# Fitting an antibody Fv to the TAFH domain of TFIID subunit 4B

The surface covered by this binder combines helices bearing nonpolar side chains with a more polar loop. It belongs to the TAFH domain of mouse transcription initiation factor TFIID subunit 4B. Nothing here is measured: structures and binding effects alike are computational predictions.

Target sequence: ENVKKCKNFLSMLIKLACSGSQSPEMGQNVKRLVEQLLDAEIEAEEFTRKLYIELKSAPQPHLVPFLKKSVVALRQLLPNSQSFIENCVKEVSGDVVI

Starting Fv: VH: EVQLVQSGAEVKKPGSSVKVSCKASGGTDFFAEYSWVRQAPGQGLEWMGGIFIFFDFRNYAQKFQGRVTITADESTSTAYMELSSLRSEDTAVYYCARKAKLTVRSRGAADSWGQGTLVTVSS VL: NFMLTQPHSVSESPGKTVTISCTRSSGSIDSDFVYWYQQRPGSAPTTVIYRNTYRPSGVPDRFSGSIDSSSNSASLTISGLKTEDEADYYCQSEDDSTGIVVFGGGTKLTVL

Predicted starting complex, target first:
Amino acid sequence: ENVKKCKNFLSMLIKLACSGSQSPEMGQNVKRLVEQLLDAEIEAEEFTRKLYIELKSAPQPHLVPFLKKSVVALRQLLPNSQSFIENCVKEVSGDVVI
Amino acid sequence: EVQLVQSGAEVKKPGSSVKVSCKASGGTDFFAEYSWVRQAPGQGLEWMGGIFIFFDFRNYAQKFQGRVTITADESTSTAYMELSSLRSEDTAVYYCARKAKLTVRSRGAADSWGQGTLVTVSS
Amino acid sequence: NFMLTQPHSVSESPGKTVTISCTRSSGSIDSDFVYWYQQRPGSAPTTVIYRNTYRPSGVPDRFSGSIDSSSNSASLTISGLKTEDEADYYCQSEDDSTGIVVFGGGTKLTVL
Repeated sequence: ENVKKCKNFLSMLIKLACSGSQSPEMGQNVKRLVEQLLDAEIEAEEFTRKLYIELKSAPQPHLVPFLKKSVVALRQLLPNSQSFIENCVKEVSGDVVI
Repeated sequence: EVQLVQSGAEVKKPGSSVKVSCKASGGTDFFAEYSWVRQAPGQGLEWMGGIFIFFDFRNYAQKFQGRVTITADESTSTAYMELSSLRSEDTAVYYCARKAKLTVRSRGAADSWGQGTLVTVSS
Repeated sequence: NFMLTQPHSVSESPGKTVTISCTRSSGSIDSDFVYWYQQRPGSAPTTVIYRNTYRPSGVPDRFSGSIDSSSNSASLTISGLKTEDEADYYCQSEDDSTGIVVFGGGTKLTVL
């Protein structure tokens, strides 16, 4: 379902940004963006815009509608954004291949 | 790097269908977009359609709308293209191509092409 | 939708430089990434430029891609031409509003 997909997407974003050859700043910035999205401080449009800048990636047009459909429900399932992010970082201690 | 291996050549009669597979290895399907592209003898590359697996988004070239079905199996990292109501004009090499649509700048992730599958439609 | 127009053929001598153009008919070339593929006879296409300017691992640095906003075009430039560069070359972009993929018609490069 979309809520599970959204959770997996945000988890994989953190894992990607925090592993490999990327700067420590990218990992911290992506974690901050995910936290802000989960805490409703930013919404899908601003989140994706800042994410593309941070990852130096082209816009993906399907991402905003997907997040709009799923993030509200995800926020209710994950009331503690810090715990979600910390668990994703723990899993990064091993190699992550995307 | 991602490797794409396609199913083998096929000989088909007019009016039948063909289903070509494209198995990916060495990567994940996370934000992968698979495209199917064909090339008739002596002709250029012609896009048929594609699938963006994560969003379950399929898109088809207008020319093939109604005859082509593109699916994927995430558990086996395999994309499929099925073309129905085959005609002699559908004789071509059919390629799959895979693009990663969300990448970091320092990671140079080029797209990959399969080896091609010859489909011959003859009486 | 837009079209991508390439010259039908180009030729040049070994050691020289050739530029293959890819002109977009509507909308801006800057809107969507441009990809370049090389196809040798009897072989599958391979990527020589992705996302406008980047080379995959293993592609020599004598291959380069560029974008010219004023002519609404992309270019593939191959310097220090070798006979092994003789192939068909295709540009490709995608209409970001529809997800429709567009290929150029292809350019046959002959190295004489």

Binder residues carry the label VH or VL and are numbered sequentially along each chain. Each design is made from, and compared with, the best so far, called the current lead.

## Design 1: VH F30->L

VH F30->L trades an aromatic ring in CDR-H1 for a smaller aliphatic group. The starting Fv cannot be placed reliably on the target, so the ring's contacts are unknown. Once the replacement is introduced, the predicted interaction persists essentially unaltered. Placement remains uncertain, and the starting Fv stays the current lead.

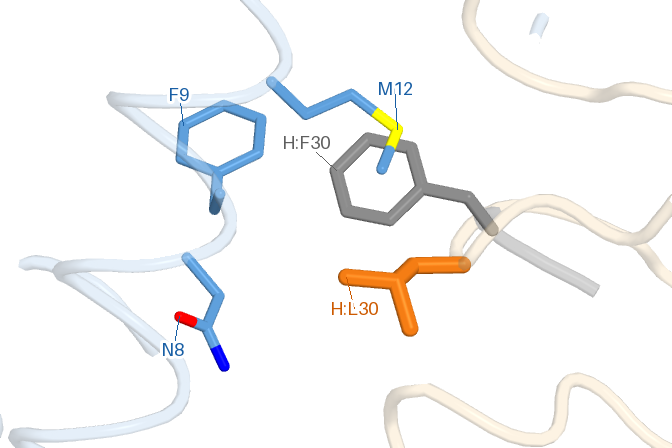
VH F30->L near target N8, F9 and M12, with the old side chain gray, the new one orange and target residues blue. Here and below, any dashes link polar atoms that lie close in one sampled model; the description keeps to bonds found in a majority of the models.

## Design 2: VH R105->N, VL V101->I

VH R105->N removes a positive charge from CDR-H3, and VL V101->I enlarges a CDR-L3 side chain. Neither old residue has assignable contacts. The variant's predicted binding outperforms that of the current lead.

A credible pose emerges, with a hydrogen bond joining the backbones of VH N105 and target L55, while VL I101 makes no lasting contact. That bond does not require asparagine, so shedding arginine's bulk or charge may be what helps, although neither replacement is isolated. Both are carried forward.

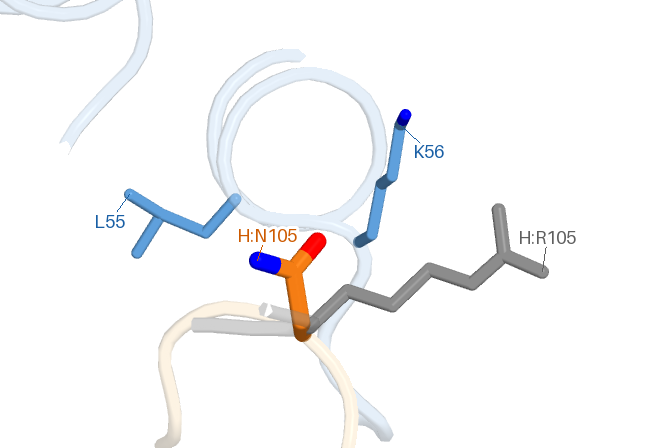
VH R105->N beside target L55 and K56.

## Design 3: VH G26->F, F52->N, V104->M

Each VH loop receives a replacement. In CDR-H1, G26 grazes target V97; in CDR-H2, F52 rests against target Q60 and H62; in CDR-H3, V104 meets target L16 and M26. Computed binding for the trio is about unchanged.

In a shifted pose, VH F26 reaches target I98 and VH M104 adds target A17, Q22 and L55, but VH N52 only skims the old ring's partners. Gains may offset losses, and none of the replacements is kept.

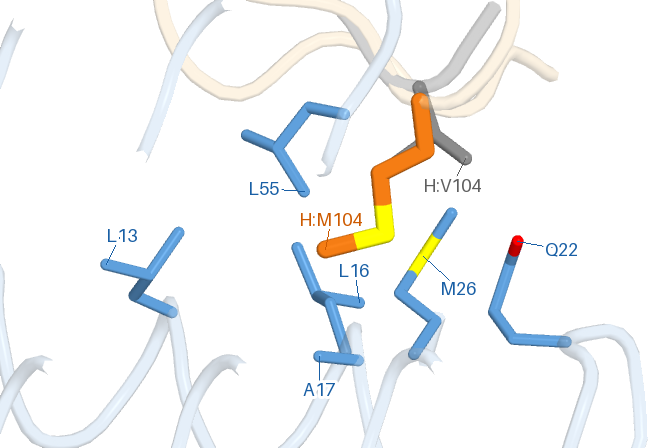
VH V104->M among target L16, A17, Q22, M26 and L55.

## Design 4: VH T28->V, L102->K

VH T28->V alters a CDR-H1 residue that brushes target V97 and I98. VH L102->K places a charge in CDR-H3, where leucine nestles against target F9, Y52 and L55. Versus the current lead, the variant is predicted to be much the weaker binder.

It no longer settles into a reliable pose and is dropped. The cost of burying lysine among hydrophobic side chains is a plausible cause, though VH T28->V may contribute.

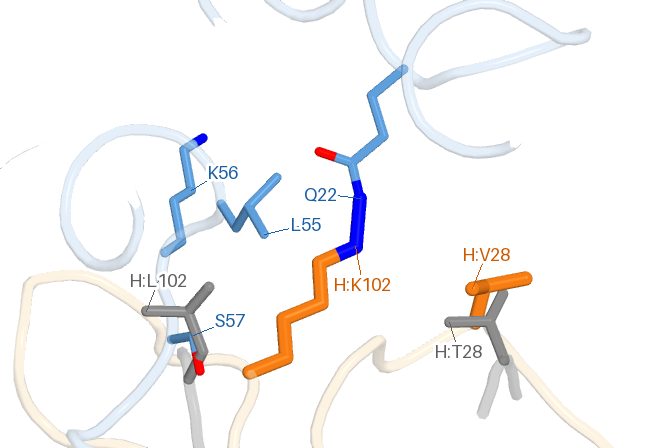
VH L102->K and T28->V with target Q22, L55, K56 and S57, the old binder overlaid on the new pose.

## Design 5: VH G26->L

VH G26->L adds a side chain where CDR-H1 lightly touches target V97. The binder with this replacement roughly matches the current lead in predicted affinity.

The leucine finds no steady partner. VH T28 and F30 engage the target's C-terminal end, while VH L102 and N105 lose contacts, perhaps an even exchange. Glycine stays.

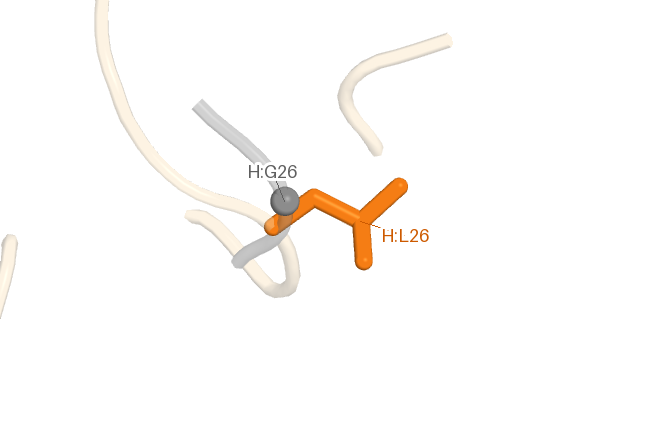
VH G26->L, the old binder overlaid on the new pose, with no target residue near enough to draw.

## Design 6: VH F54->L, F55->Y, F57->Y

Three CDR-H2 rings change. VH F54 contacts target K5, F9 and F66; VH F55 contacts target H62, L63 and F66; and VH F57 contacts target H62. For the modelled complex, the combination is a roughly affinity-neutral change.

Both tyrosines retain the old partners, and VH L54 loses target K5 but holds the aromatic pair. These conservative replacements seem to preserve most of the packing, and are not adopted.

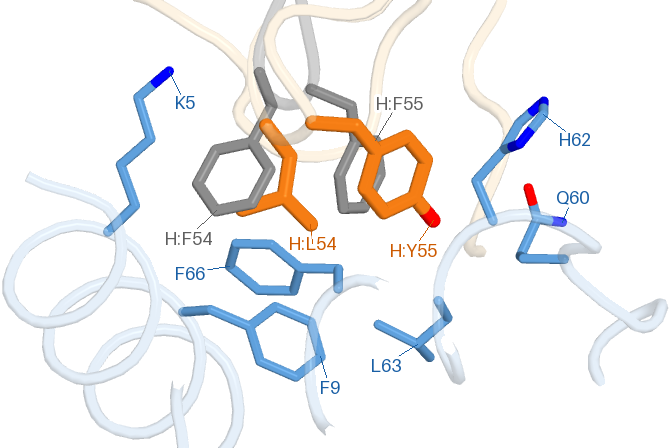
VH F55->Y and F54->L near target K5, F9, H62, L63 and F66.

## Design 7: VH F52->V, F57->W, VL D96->T

In CDR-H2, VH F52->V shrinks a residue lying against target Q60 and H62, while VH F57->W enlarges one touching target H62. VL D96->T neutralizes a CDR-L3 residue with no stable partner. Once these are introduced, the predicted interaction strengthens.

The pose moves, and VH W57 spans target H62, L63 and F66. VH V52 lets go of the target, VH N59 hydrogen-bonds to target H62, and VL T96 meets target P59. The broad indole plausibly covers this helical patch better, but this design alone cannot apportion credit. All three are carried forward.

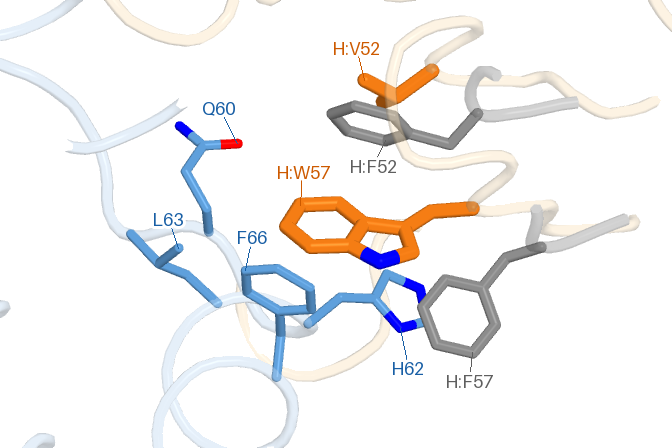
VH F57->W and F52->V beside target Q60, H62, L63 and F66.

## Design 8: VH F31->M, I53->P

VH F31 in CDR-H1 leans on target F9, whereas VH I53 in CDR-H2 has no persistent contact. With methionine and proline in their places, predicted binding closely parallels that of the current lead.

VH M31 still meets target F9 and VH P53 stays unengaged, suggesting that a flexible nonpolar chain can stand in for the ring. Neither is kept.

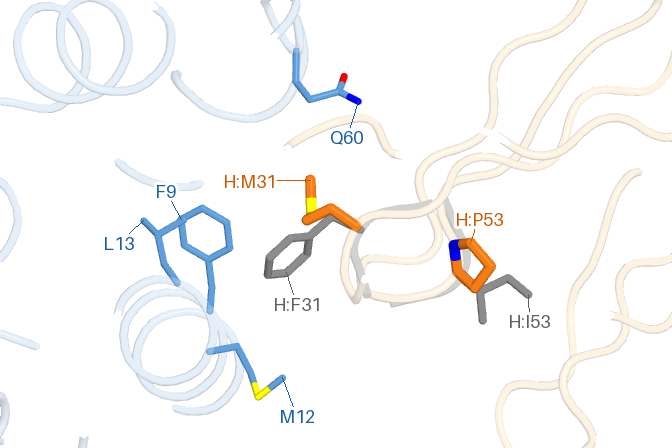
VH F31->M and I53->P with target F9, M12, L13 and Q60.

## Design 9: VH F54->I, K101->H, VL R51->I

All three old residues make hydrogen bonds. The backbone of VH F54 bonds to target K5, and that of VH K101 in CDR-H3 to target S57 and Q60. VL R51 in CDR-L2 bonds to the backbone of target K56. Computed binding for this set is weaker.

The pose shifts and those bonds disappear. VH I54 contacts target F9 and M12, VH H101 rests on target Q60, and VL I51 scarcely reaches target A58. The new packing may not repay the lost polar contacts, though no single replacement can be blamed. The current lead stands.

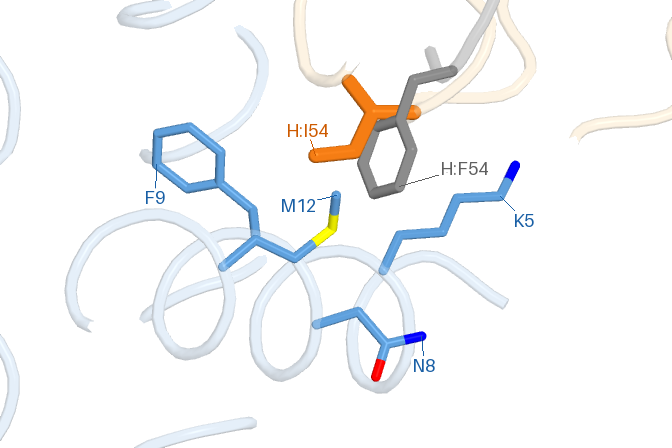
VH F54->I near target K5, N8, F9 and M12.

## Design 10: VH F31->I

VH F31->I substitutes a branched chain for the ring touching target F9. Versus the current lead, the variant is expected to be about as good a binder.

Isoleucine preserves that contact, so nonpolar character appears to matter more here than aromaticity. Phenylalanine is retained.

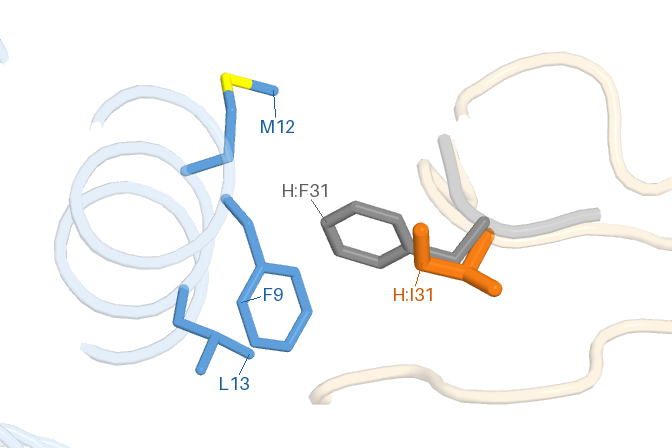
VH F31->I beside target F9, M12 and L13.

## Design 11: VH W57->Y

VH W57->Y puts a smaller aromatic group where the indole covers target H62, L63 and F66. The binder with this replacement underperforms the current lead in predicted affinity.

Tyrosine holds only target H62, and the pose shifts. A single ring seems too small to reach the hydrophobic pair as well, consistent with phenylalanine's earlier contacts. Tryptophan stays.

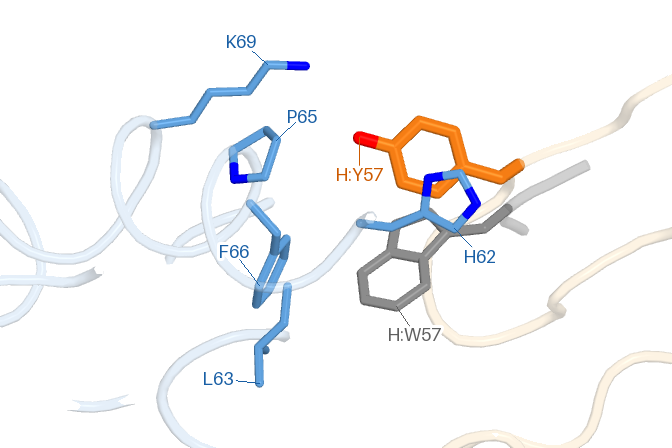
VH W57->Y near target H62, L63 and F66.

## Design 12: VH V104->P

VH V104->P changes a CDR-H3 residue that now sits against target L16 and A17. For the modelled complex, this is an affinity-enhancing change.

Proline fits among target L16, Q22, M26 and L55, and a backbone hydrogen bond to target S57 passes from VH K101 to VH L102. Methionine reaches similar partners in design 3 with no net gain, albeit alongside other replacements, so proline may help by shaping and stiffening the loop. It is carried forward.

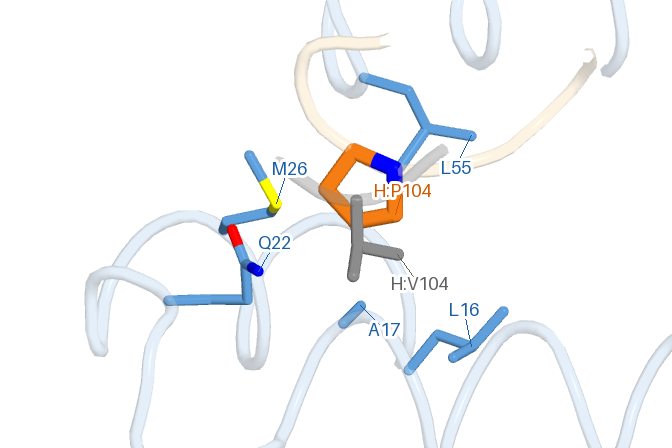
VH V104->P among target L16, A17, Q22, M26 and L55.

## Design 13: VH V52->N, K101->L, VL E94->G

These replacements affect glancing contacts: VH V52 with target Q60, VH K101 with target S57, P59 and Q60, and VL E94 in CDR-L3 with target P61. Once they are introduced, the predicted interaction weakens.

VH N52 hydrogen-bonds to target Q60, VH L101 engages target S57 and Q60, and VL G94 loses touch. The pose also shifts, separating VH F31 from target L16 and VH L102 from target Y52. Local gains may thus cost better packing elsewhere. The set is dropped.

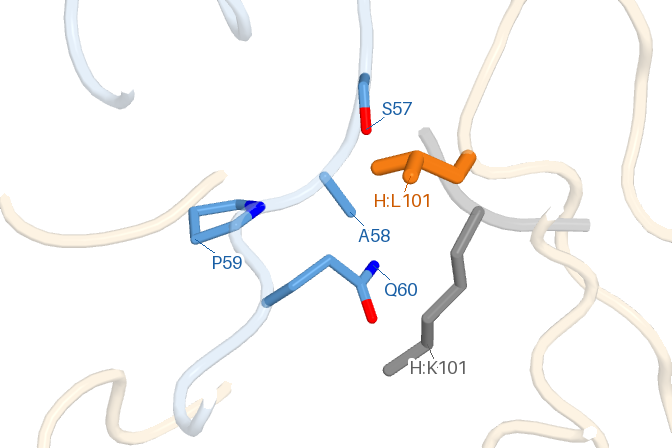
VH K101->L along target S57, A58, P59 and Q60.

## Design 14: VH W57->S

VH W57->S leaves a small polar group in place of the indole lying across target Q60, H62, L63 and F66. The variant's predicted binding falls far below that of the current lead.

In an altered pose, serine contacts only target H62. Losing the broad nonpolar face probably explains why the penalty exceeds tyrosine's. Serine is discarded.

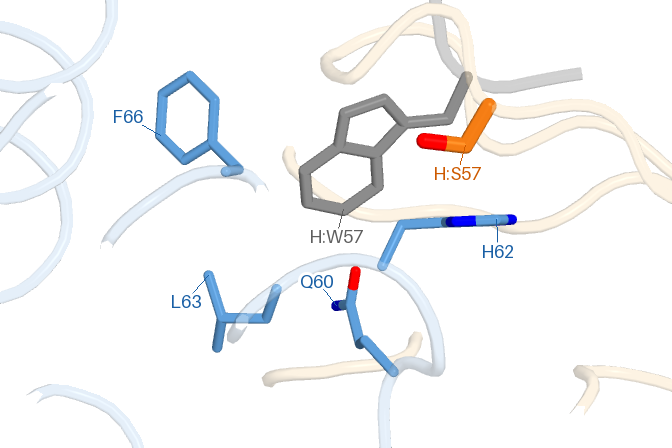
VH W57->S beside target Q60, H62, L63 and F66.

## Design 15: VH F55->L, N105->F

VH F55->L removes a ring touching target F9 and F66, and VH N105->F adds one where the backbone bonds to target L55. Computed binding for the pair is essentially unaltered.

The new leucine keeps both partners. As the pose moves, VH F105 exchanges the hydrogen bond for packing against target L16, A17 and L55, and VH L102 loses contacts. These effects may cancel, and neither replacement is kept.

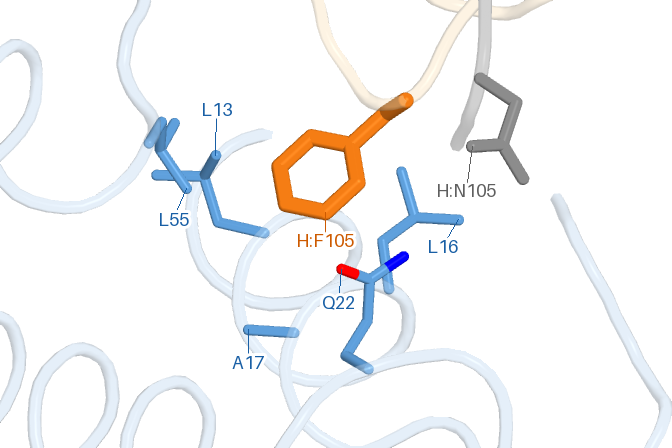
VH N105->F near target L16, A17 and L55, the old binder overlaid on the new pose.

## Design 16: VH W57->E

VH W57->E brings a negative charge to the site facing target Q60, H62, L63 and F66. Versus the current lead, the variant is predicted to be by far the weaker binder.

No dependable pose remains. Glutamate presumably both forfeits the indole's packing and resists giving up water beside hydrophobic residues. The current lead is unchanged.

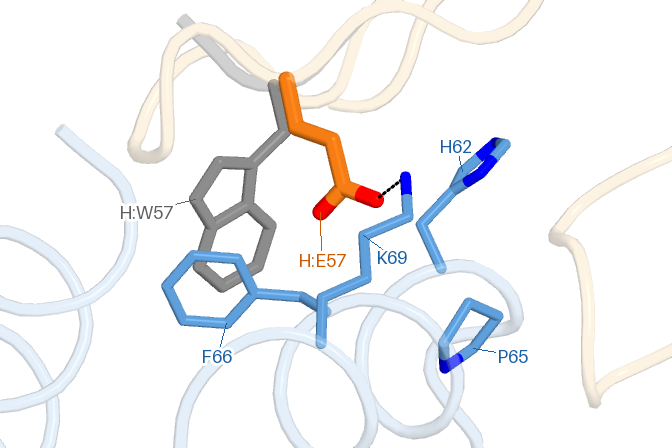
VH W57->E with target H62, P65, F66 and K69, the old binder overlaid on the new pose.

## Design 17: VL T96->L

VL T96->L makes the CDR-L3 residue touching target P59 larger and fully nonpolar. The binder with this replacement is predicted to outbind the current lead.

Leucine stays on target P59, VL F33 joins it there, and VH K101 settles against target Q60. A more hydrophobic enclosure for the proline ring is the likely benefit. Leucine is carried forward.

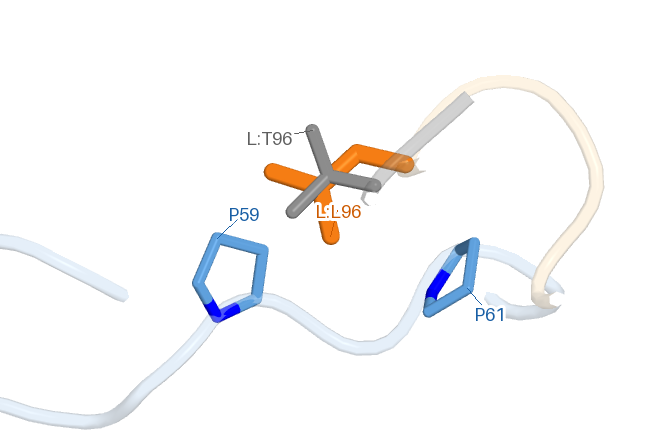
VL T96->L beside target P59 and P61.

## Design 18: VH K101->Y

VH K101->Y sets an aromatic ring where lysine lies against target Q60. For the modelled complex, the change is approximately affinity-neutral.

Tyrosine spreads over target A58, P59 and Q60, but VL F33 leaves target P59 and VL R51 loses its bond to target K56. One chain apparently gains at the other's expense, and lysine stays.

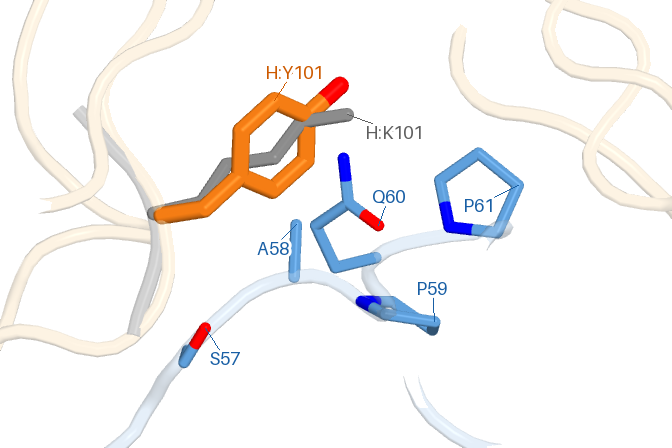
VH K101->Y along target S57 through P61.

## Design 19: VH K101->V

VH K101->V shortens and neutralizes the same neighbor of target Q60. Once it is introduced, the predicted interaction remains much the same.

Valine maintains that contact, suggesting that lysine's charge is dispensable. The replacement is not adopted.

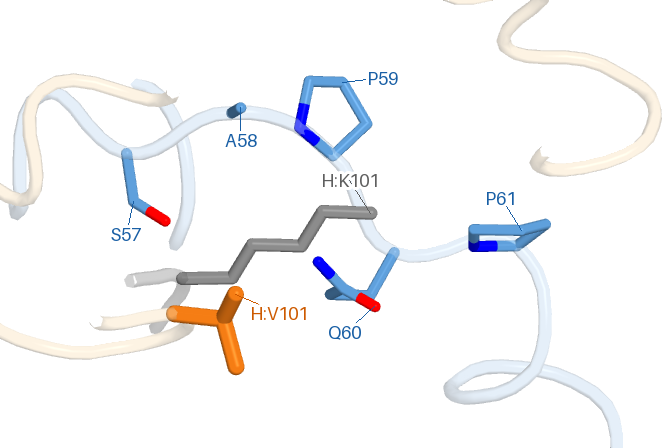
VH K101->V along target S57 through P61.

## The resulting Fv and what the target favors

Design 17 is the best overall, carrying VH F52->V, F57->W, V104->P and R105->N with VL D96->L and V101->I. Its predicted binding is far better than that of the starting Fv, and its interface is modelled with moderate confidence.

Final Fv: VH: EVQLVQSGAEVKKPGSSVKVSCKASGGTDFFAEYSWVRQAPGQGLEWMGGIVIFFDWRNYAQKFQGRVTITADESTSTAYMELSSLRSEDTAVYYCARKAKLTPNSRGAADSWGQGTLVTVSS VL: NFMLTQPHSVSESPGKTVTISCTRSSGSIDSDFVYWYQQRPGSAPTTVIYRNTYRPSGVPDRFSGSIDSSSNSASLTISGLKTEDEADYYCQSEDLSTGIIVFGGGTKLTVL

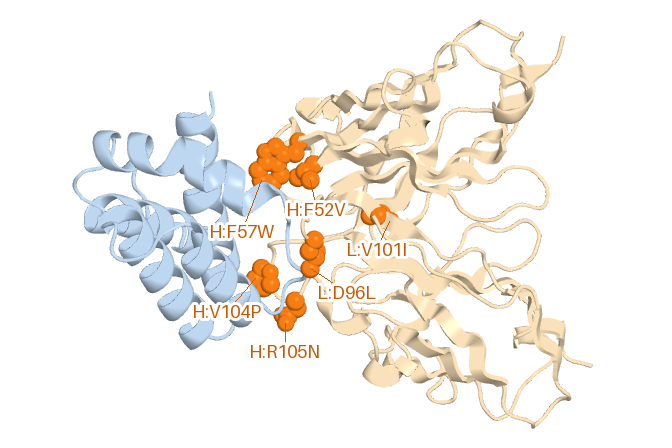
The final complex, with the target pale blue, the binder pale orange and side chains that differ from the start as orange spheres.

The predictions favor hydrophobic coverage of the target's helices. The clearest preference is tryptophan at VH 57, across target Q60, H62, L63 and F66. In CDR-H3, they favor proline at VH 104 against target L16, M26 and L55, and probably leucine at VH 102 against target F9, Y52 and L63. VH F30, F31, F54 and F55 cover the region around target F9 and M12, where the last three tolerate certain aliphatic substitutes.

Along the target's loop, the predictions favor leucine at VL 96, partnering VL F33 on target P59. Hydrogen bonds from VH N105, VL R51 and VH S106 reach target L55, K56 and S57, respectively, while VH 101 accepts lysine, tyrosine or valine.

They disfavor smaller or acidic residues at VH 57 and, on the evidence of combined replacements only, a charge at VH 102 or the loss of several hydrogen bonds together. Extra bulk at VH 26 or 101 brings no predicted gain, so a new contact is best judged together with whatever it displaces.